# Antibody mutations at a helical surface of dihydroneopterin aldolase

## The target surface

The binder covers a largely helical surface of dihydroneopterin aldolase from Rhodocyclales, where charged side chains surround a nonpolar patch and a strand runs along one edge. No binding was measured, and all structures and outcomes described here are computed predictions. The binder is an antibody Fv, numbered sequentially along each chain.

Target sequence: MNQIFIENIRAQAQVGIYPEELTVSQPVVLSLWLGIHGRAARSDRIEDTIDYAVLVARVRSALSKRRFGLLEHLAEHLTGLIFDEFRPLSVELSVHKPDVLPEVGRVGVMIARELEQHISTARAPRYETA

Starting design: VH: QVQLQESGPGLVKPSETLSLTCTVSGFSVDDYSWHWVRQAPGKGLEWLGVIKFSGSTNYNTPFTSRLTISVDTSKNQFSLKLSSVTAADTAVYYCARLWYQAFDHWGQGTLVTVSS VL: EIVLTQSPDFQSVTPKEKVTITCRASQSVGKLLHWYQQKPDQSPKLLIKHASTLESGIPSRFSGSGSGTDFTLTINSLEAEDAATYYCQQTYSYPYTFGQGTKLEIK

A model of the two together, with the target as the first chain:
Amino acid sequence: MNQIFIENIRAQAQVGIYPEELTVSQPVVLSLWLGIHGRAARSDRIEDTIDYAVLVARVRSALSKRRFGLLEHLAEHLTGLIFDEFRPLSVELSVHKPDVLPEVGRVGVMIARELEQHISTARAPRYETA
Amino acid sequence: QVQLQESGPGLVKPSETLSLTCTVSGFSVDDYSWHWVRQAPGKGLEWLGVIKFSGSTNYNTPFTSRLTISVDTSKNQFSLKLSSVTAADTAVYYCARLWYQAFDHWGQGTLVTVSS
Amino acid sequence: EIVLTQSPDFQSVTPKEKVTITCRASQSVGKLLHWYQQKPDQSPKLLIKHASTLESGIPSRFSGSGSGTDFTLTINSLEAEDAATYYCQQTYSYPYTFGQGTKLEIK
Repeated sequence: MNQIFIENIRAQAQVGIYPEELTVSQPVVLSLWLGIHGRAARSDRIEDTIDYAVLVARVRSALSKRRFGLLEHLAEHLTGLIFDEFRPLSVELSVHKPDVLPEVGRVGVMIARELEQHISTARAPRYETA
Repeated sequence: QVQLQESGPGLVKPSETLSLTCTVSGFSVDDYSWHWVRQAPGKGLEWLGVIKFSGSTNYNTPFTSRLTISVDTSKNQFSLKLSSVTAADTAVYYCARLWYQAFDHWGQGTLVTVSS
Repeated sequence: EIVLTQSPDFQSVTPKEKVTITCRASQSVGKLLHWYQQKPDQSPKLLIKHASTLESGIPSRFSGSGSGTDFTLTINSLEAEDAATYYCQQTYSYPYTFGQGTKLEIK
């Protein structure tokens, strides 16, 4: 299984549970590794791969349009949108807030999902949708 | 929670355009991919198409020339227009949400009859 | 386009019996095959996603199995409320397609 990767996507997101975070956007940094079929290497056709410029634009748009409490919820939401719109075989996603704590490099969440694995480990009953 | 409700005229004349709206409650219409599925009386389910959260669409092959799916973010709605209808387009029309590649929420359905 | 063929089209069954419905795809869909229940005058309801994963709130008497081209929905100890039409559906590739449906009636 081949992967497309897009590292260090810089975006603004409304995320956090503290009162000072509730009405502001803040910077987040995202990285994605998307499993794809090897057919794109053989066919040289766009339909056998993922248009990463479109993907980045959609991730930024999704983050700008709503508020998230937890980074884990943000990560799960984006992963679901990526599966449904771009239909990769798998998604690995990291997201962090830069400079959140003194003397800490970064703090964030990393998730990995294959559709079978996502269903087995993170079935809809294991997380709440608002 | 996510709730979907179809609305529109129940009777459409042949050769005219069938127009339906799905009102989304509980989430922004911009957050998901939205689908239309129909069911002729006494028949099975037929997928019509999708508008993805990116704004791009995919339509089932028989409908590529007649179908338009669109989003109105100000009203939190998405819609279907099917032009040049015939009696074969008489069906119950459902809007649906896809989530992790399965339709987990469906509207109640609305019957559209194509008749003079 | 991927054709999904269900068997049987119709079955009349006695309560408490085990029921098996099959879905055959014209080409591999991996595990991207889902099962829906539709009662008369109601919307479809998701039962099983990704071949074998039970949707939240669905009774454990429902189960699914298979991958590739051959899939099975099983109802252990059928109940009267299970009288419905059952559809398989794939999301492996556009256009998304449904099986023709299997209608279950209770004797």

In the starting model, the heavy chain's CDR-H3 loop lies across the target helix that includes Glu76 through Glu85. CDR-H1 forms salt bridges with target Lys65 and Arg66, while CDR-H2 meets target Arg58 and Glu85. The light chain reaches target Arg87, Leu115 and Glu116. Each variant is built on, and compared with, the best design so far, called the reference.

## The central helix and its flanks

The variant carrying heavy S33R and Q101Y is predicted to bind far less tightly than the reference. Heavy Ser33 only grazes target Glu85, whereas heavy Gln101 hydrogen-bonds to the backbone of target Phe83 and rests against Leu115. The variant cannot be placed reliably, so its contacts are unknown. Both replacements are larger and may crowd the helix, but their effects cannot be separated.

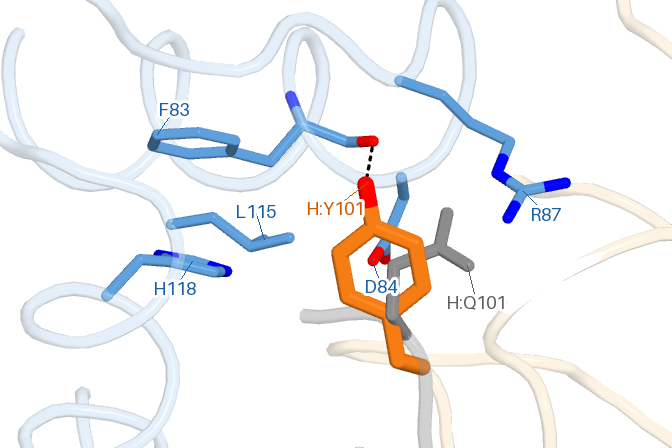
Heavy Q101Y near target Phe83, Asp84, Arg87 and Leu115, with the old side chain in gray, the new one in orange and target residues in blue. The close-ups each come from a single predicted structure, whose polar contacts are dashed; the discussion ignores those that don't recur across predictions.

Light Y92Q on its own amounts to a large downgrade in predicted binding. Light Tyr92 hydrogen-bonds to target Arg87 through its backbone, which glutamine could also do. The variant nevertheless has no dependable docked position, and the old contact does not explain why.

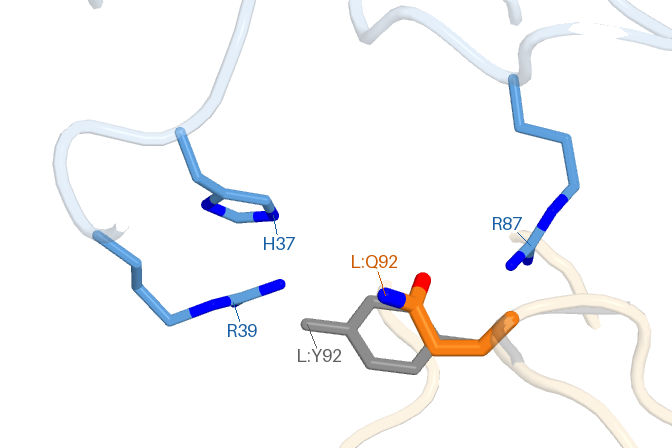
Light Y92Q, superimposed on the reference pose, near target His37, Arg39 and Arg87.

Adding heavy Y32Q, heavy W99K and light L54D is expected to make binding much weaker. Heavy Tyr32 and Trp99 both lie against target His77, and the tryptophan also covers Gly80 and Leu81. Light Leu54 makes no lasting contact. The modelled complex becomes uncertain, plausibly because flexible polar side chains replace aromatic surfaces, though no single mutation can be blamed.

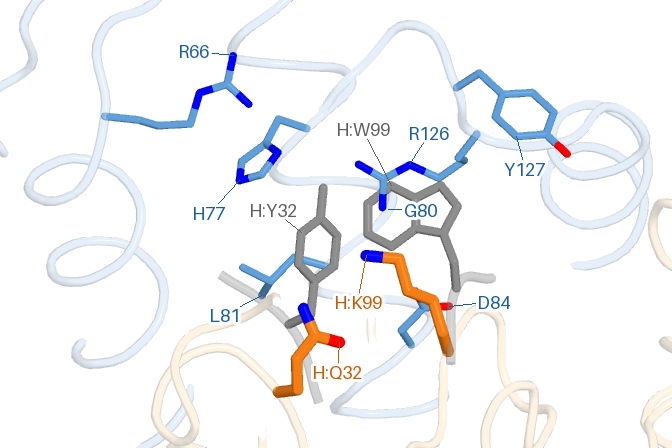
Heavy W99K and Y32Q beside target His77, Gly80 and Leu81.

The variant with heavy F53L, heavy Y100R and light L32I is computed to bind far less tightly than the reference. Heavy Phe53 contacts target Arg58, Leu81 and Glu85, and light Leu32 touches target Leu115. Heavy Tyr100 lies over target Thr79, Gly80 and Phe83, with hydrogen bonds to Glu76 and the helix backbone. Glycine leaves room for a flat ring to approach a helix, a fit that arginine may not reproduce. With three mutations and no trustworthy new pose, this remains an inference.

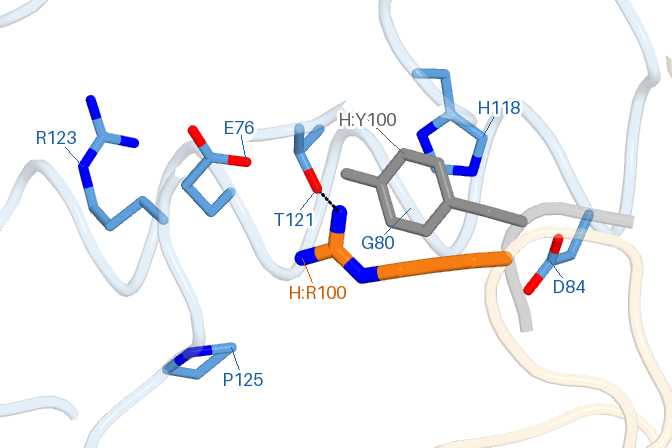
Heavy Y100R beside target Glu76, Gly80 and Asp84.

## The end of the helix and the CDR-H2 contact

Heavy S54D with Q101M can be regarded as neutral for predicted binding, and the reference stays. Heavy Ser54 touches target Arg58 and hydrogen-bonds to Glu85, but the aspartate holds neither, perhaps because like charges repel. Heavy Met101 keeps the backbone hydrogen bond to target Asp84 and leans on that residue, while giving up Phe83 and Leu115. The binder shifts, also losing contacts from heavy Lys52 to target Glu85, heavy Phe53 to target Leu81 and light Tyr94 to target Arg87. The contacts do not show why these losses cost so little.

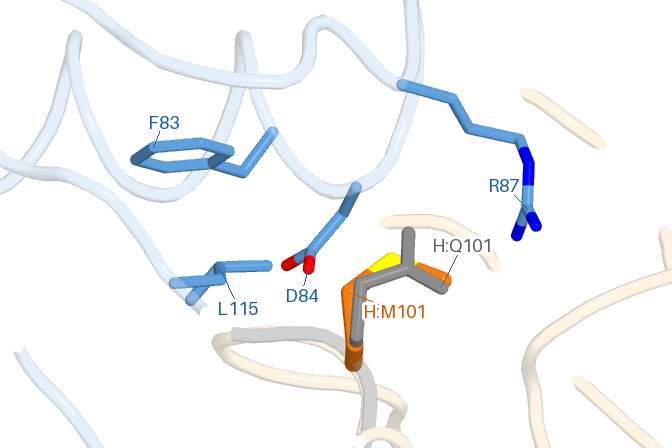
Heavy Q101M among target Phe83, Asp84, Arg87 and Leu115.

Introducing heavy S56I, light S56R and light Y94L is predicted to weaken binding sharply. In the reference, heavy Ser56 brushes target Glu85, light Ser56 has no steady partner, and light Tyr94 lies against target Arg87. Aromatic rings pair well with arginine, so removing this one may matter, but the variant's placement is too uncertain to assign a cause.

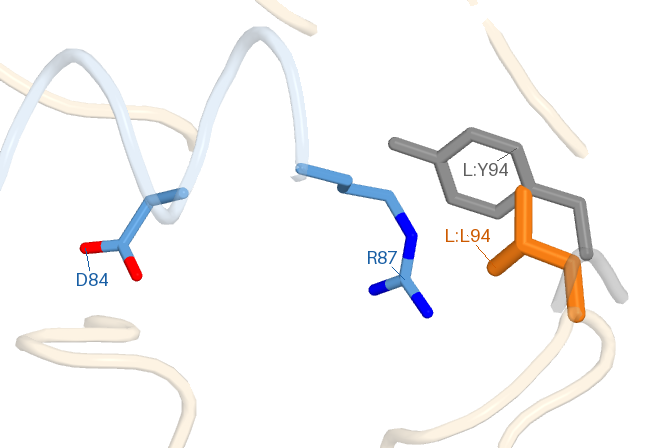
Light Y94L near target Asp84 and Arg87.

The heavy F53Y and Q101L variant is predicted to bind more tightly and becomes the reference. The ring at heavy position 53 keeps target Arg58 but trades packing against Leu81 and Glu85 for Ser61 and Lys65, with which it also forms hydrogen bonds. Heavy Ser54 loses its hydrogen bonds to target Glu85. Heavy Leu101 gives up glutamine's bond to the target Phe83 backbone, retains its own backbone bond to Asp84, and nestles among Phe83, Asp84, Arg87 and Leu115. A nonpolar side chain plausibly suits this partly hydrophobic site, although this variant does not separate the two mutations.

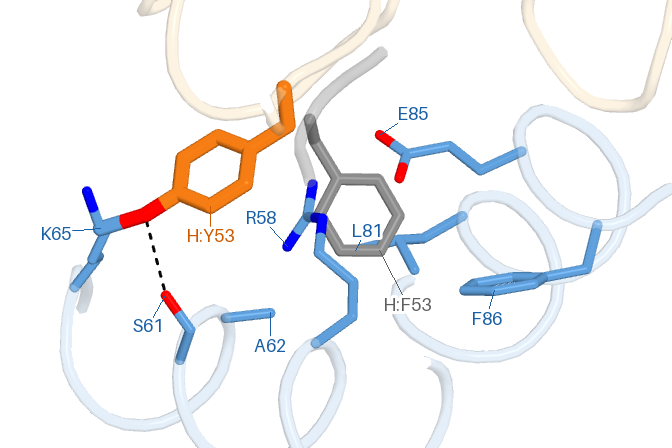
Heavy F53Y with target Arg58, Ser61, Lys65, Leu81 and Glu85.

## The light chain edge and target Leu115

Light G30Y with H50S represents a downgrade in modelled binding. Light Gly30 has no steady contact, whereas the tyrosine hydrogen-bonds to target His37 and lies against His37, Leu89 and Glu116. Light Ser50, however, loses the histidine's contact with target Leu115, and heavy Tyr100 loses its bond to the target Gly80 backbone. The new peripheral contacts apparently do not make up for losses nearer the centre.

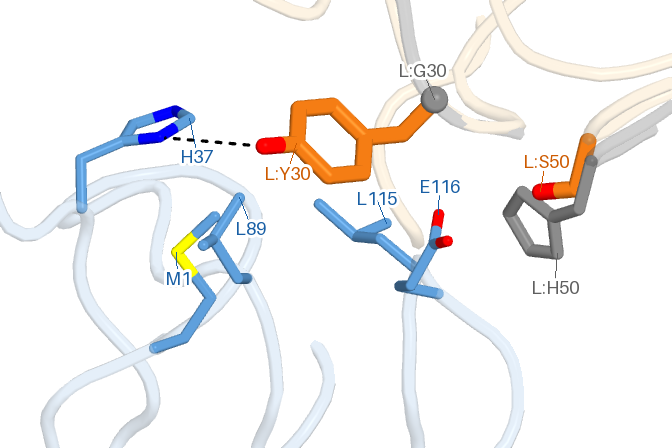
Light G30Y and H50S near target His37, Leu89, Leu115 and Glu116.

Adding heavy L101I and light K31F is expected to leave binding about the same, and neither is kept. Heavy Ile101 preserves most of leucine's contacts but no longer packs against target Asp84. Light Phe31 retains target Glu116 and lets go of Gln117. Elsewhere, heavy Tyr100 gains target Arg113 but loses its packing against Glu76 and its bond to Gly80. Light His50 gains a bond to the target Leu115 backbone, while heavy Tyr53 loses its backbone bond to target Glu85. These exchanges may roughly cancel.

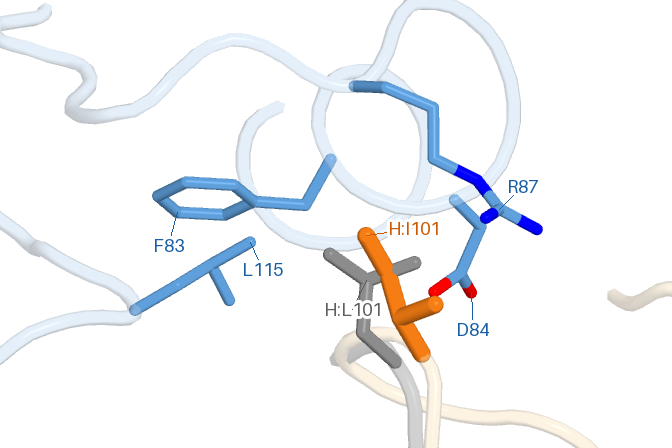
Heavy L101I among target Phe83, Asp84, Arg87 and Leu115.

The light V29I and S93T variant is predicted to bind about as tightly as the reference, which is retained. Neither valine nor isoleucine at light position 29 engages the target steadily, and light Thr93 skims target Arg87 just as serine does. Conservative changes at such marginal positions seem to matter little.

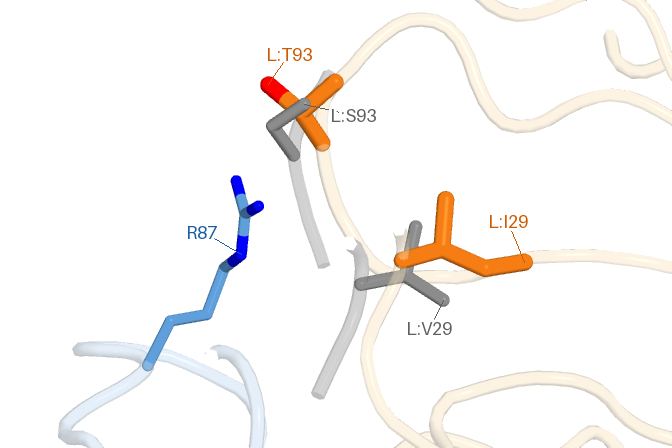
Light S93T and V29I shown with target Arg87.

## CDR-H3 and the neighbouring loops

Heavy Y100R with L101I amounts to a large downgrade in predicted binding, with no reliable pose. The variant removes the ring that covers target Gly80 and the hydroxyl that can bond to Glu76. Because isoleucine at heavy position 101 is tolerated alongside light K31F, loss of the tyrosine is the likelier cause. The nearby target acids Glu76 and Asp84 are apparently not enough to make arginine a substitute.

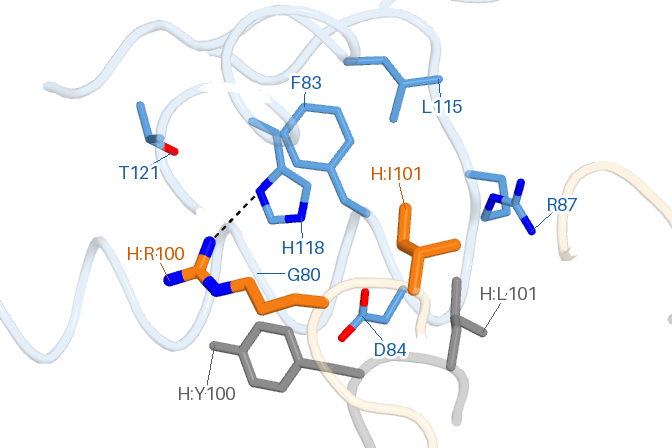
Heavy Y100R and L101I near target Gly80, Phe83, Asp84 and Leu115.

Combining heavy L101I with light G30K and L32G is expected to make binding much weaker. In the reference, heavy Leu101 and light Leu32 both touch target Leu115, while light Gly30 has no regular partner. The new contacts cannot be determined with confidence. Glycine at light position 32 removes a nonpolar side chain and may loosen the loop, though the added lysine could also contribute.

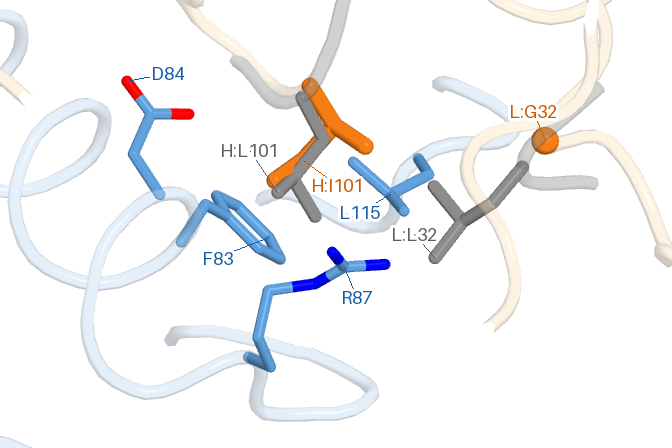
Heavy L101I and light L32G with target Phe83, Asp84, Arg87 and Leu115.

The heavy Y53F variant is computed to bind more tightly than the reference and replaces it. The ring gives up its side-chain hydrogen bonds to target Ser61 and Lys65 and returns to Leu81 and Glu85, still touching Arg58. Its backbone now bonds to target Lys65 instead of Glu85, and heavy Ser54 regains contact with target Arg58 and a hydrogen bond to Glu85. The hydroxyl's bonds may not repay the cost of shedding water. This design differs from the start only by heavy Q101L, so the earlier predicted gain can be credited to the leucine.

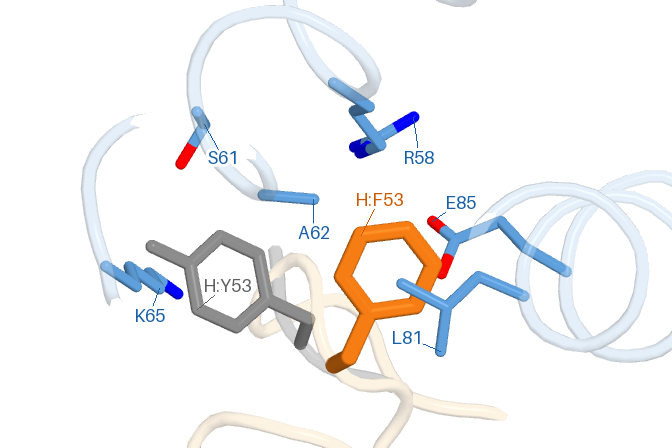
Heavy Y53F with target Arg58, Ser61, Lys65, Leu81 and Glu85.

Heavy W99Y can be regarded as neutral for modelled binding and is not carried forward. Tryptophan spans target His77, Gly80 and Leu81, while the smaller tyrosine covers only Gly80. CDR-H1 appears to compensate: heavy Asp30 gains a salt bridge to target Lys65, heavy Asp31 a backbone bond to target Arg58, and heavy Tyr32 a contact with target Leu81. CDR-H2 meanwhile loses some packing against target Arg58, Leu81 and Glu85.

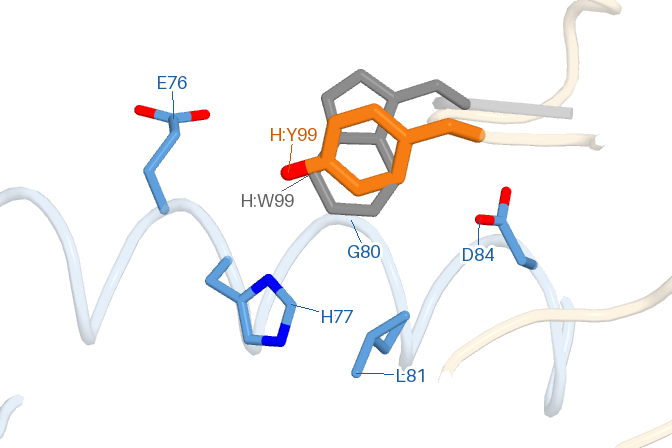
Heavy W99Y beside target His77, Gly80 and Leu81.

Adding heavy S33R, F53Y and Y100M is predicted to weaken binding greatly, leaving no credible docked arrangement. Arginine replaces a small serine that just reaches target Asp84, and tyrosine is already the less favored ring beside target Arg58. Methionine lacks both the ring and the hydroxyl that heavy Tyr100 presents to the central helix. Any of these changes could contribute.

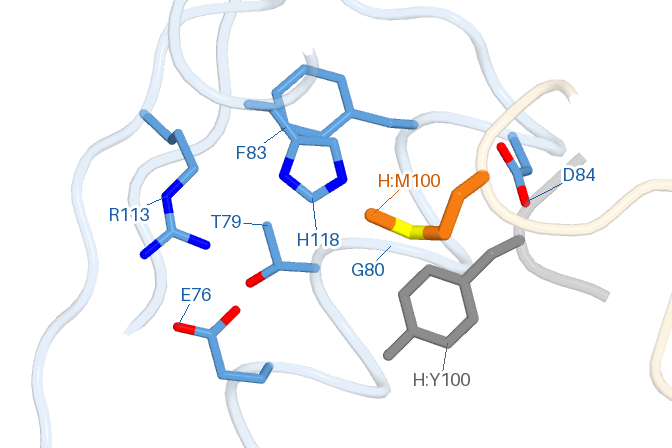
Heavy Y100M near target Glu76, Thr79, Gly80 and Phe83.

## The rims of the interface

The variant with heavy S54K, light T53E and light Y92Q is predicted to bind more tightly than the reference, and all three mutations are kept. Heavy Lys54 abandons serine's hydrogen bonds to target Arg58 and Glu85, and light position 53 has no steady contact before or after. Light Gln92 keeps the backbone bond to target Arg87. It exchanges tyrosine's contacts with target His37 and Glu116 for packing against His118 and a hydrogen bond to that residue's backbone. Heavy Asp30 gains a backbone bond to target Arg58, and heavy Phe53 leaves target Leu81 while gaining Ala57 and Ser61.

No single mutation can be credited. Light Y92Q alone is strongly unfavorable in the starting design, so its effect appears to depend on the accompanying mutations.

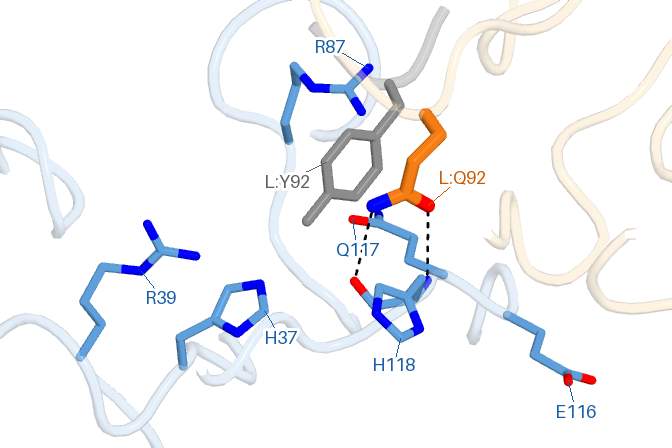
Light Y92Q with target His37, Arg87, Glu116 and His118.

## The whole interface

The best design overall carries heavy S54K and Q101L with light T53E and Y92Q. Its predicted binding is far better than that of the starting design, and confidence in its modelled interface is moderate.

Final design: VH: QVQLQESGPGLVKPSETLSLTCTVSGFSVDDYSWHWVRQAPGKGLEWLGVIKFKGSTNYNTPFTSRLTISVDTSKNQFSLKLSSVTAADTAVYYCARLWYLAFDHWGQGTLVTVSS VL: EIVLTQSPDFQSVTPKEKVTITCRASQSVGKLLHWYQQKPDQSPKLLIKHASELESGIPSRFSGSGSGTDFTLTINSLEAEDAATYYCQQTQSYPYTFGQGTKLEIK

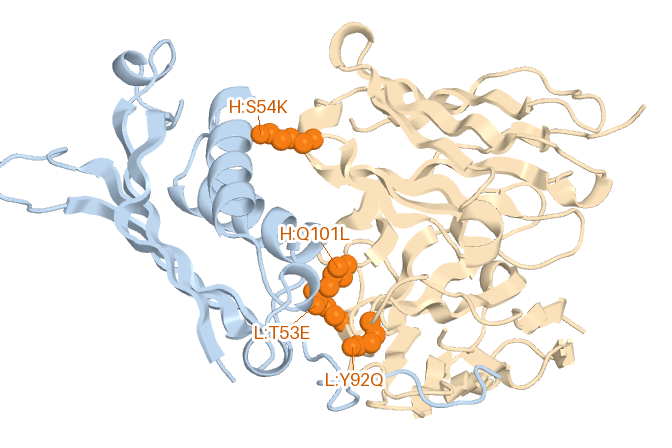
The final complex, with the target in pale blue, the binder in pale orange and side chains that differ from the start as orange spheres.

The predictions favor an aromatic and nonpolar CDR-H3 against the central helix. Heavy position 100 appears to need tyrosine, which covers target Gly80 and hydrogen-bonds to Glu76. Every variant replacing it fares far worse, although each also carries other mutations. Heavy position 101 favors leucine against target Phe83 and Leu115, with its backbone bonded to Asp84, and isoleucine can be tolerated there. Heavy position 99 accepts tryptophan or tyrosine, while heavy position 53 favors phenylalanine over tyrosine beside target Arg58.

Around this core, the favored design pairs heavy Asp30 with target Lys65, rests heavy Tyr32 against target His77 and light His50 against target Leu115, and hydrogen-bonds CDR-L3 to target Arg87. Glutamine at light position 92 is favored only in combination. On the weaker evidence of grouped mutations, the predictions argue against arginine at heavy position 33, lysine at heavy position 99, tyrosine at heavy position 101, leucine at light position 94, and small residues in place of light Leu32 or His50.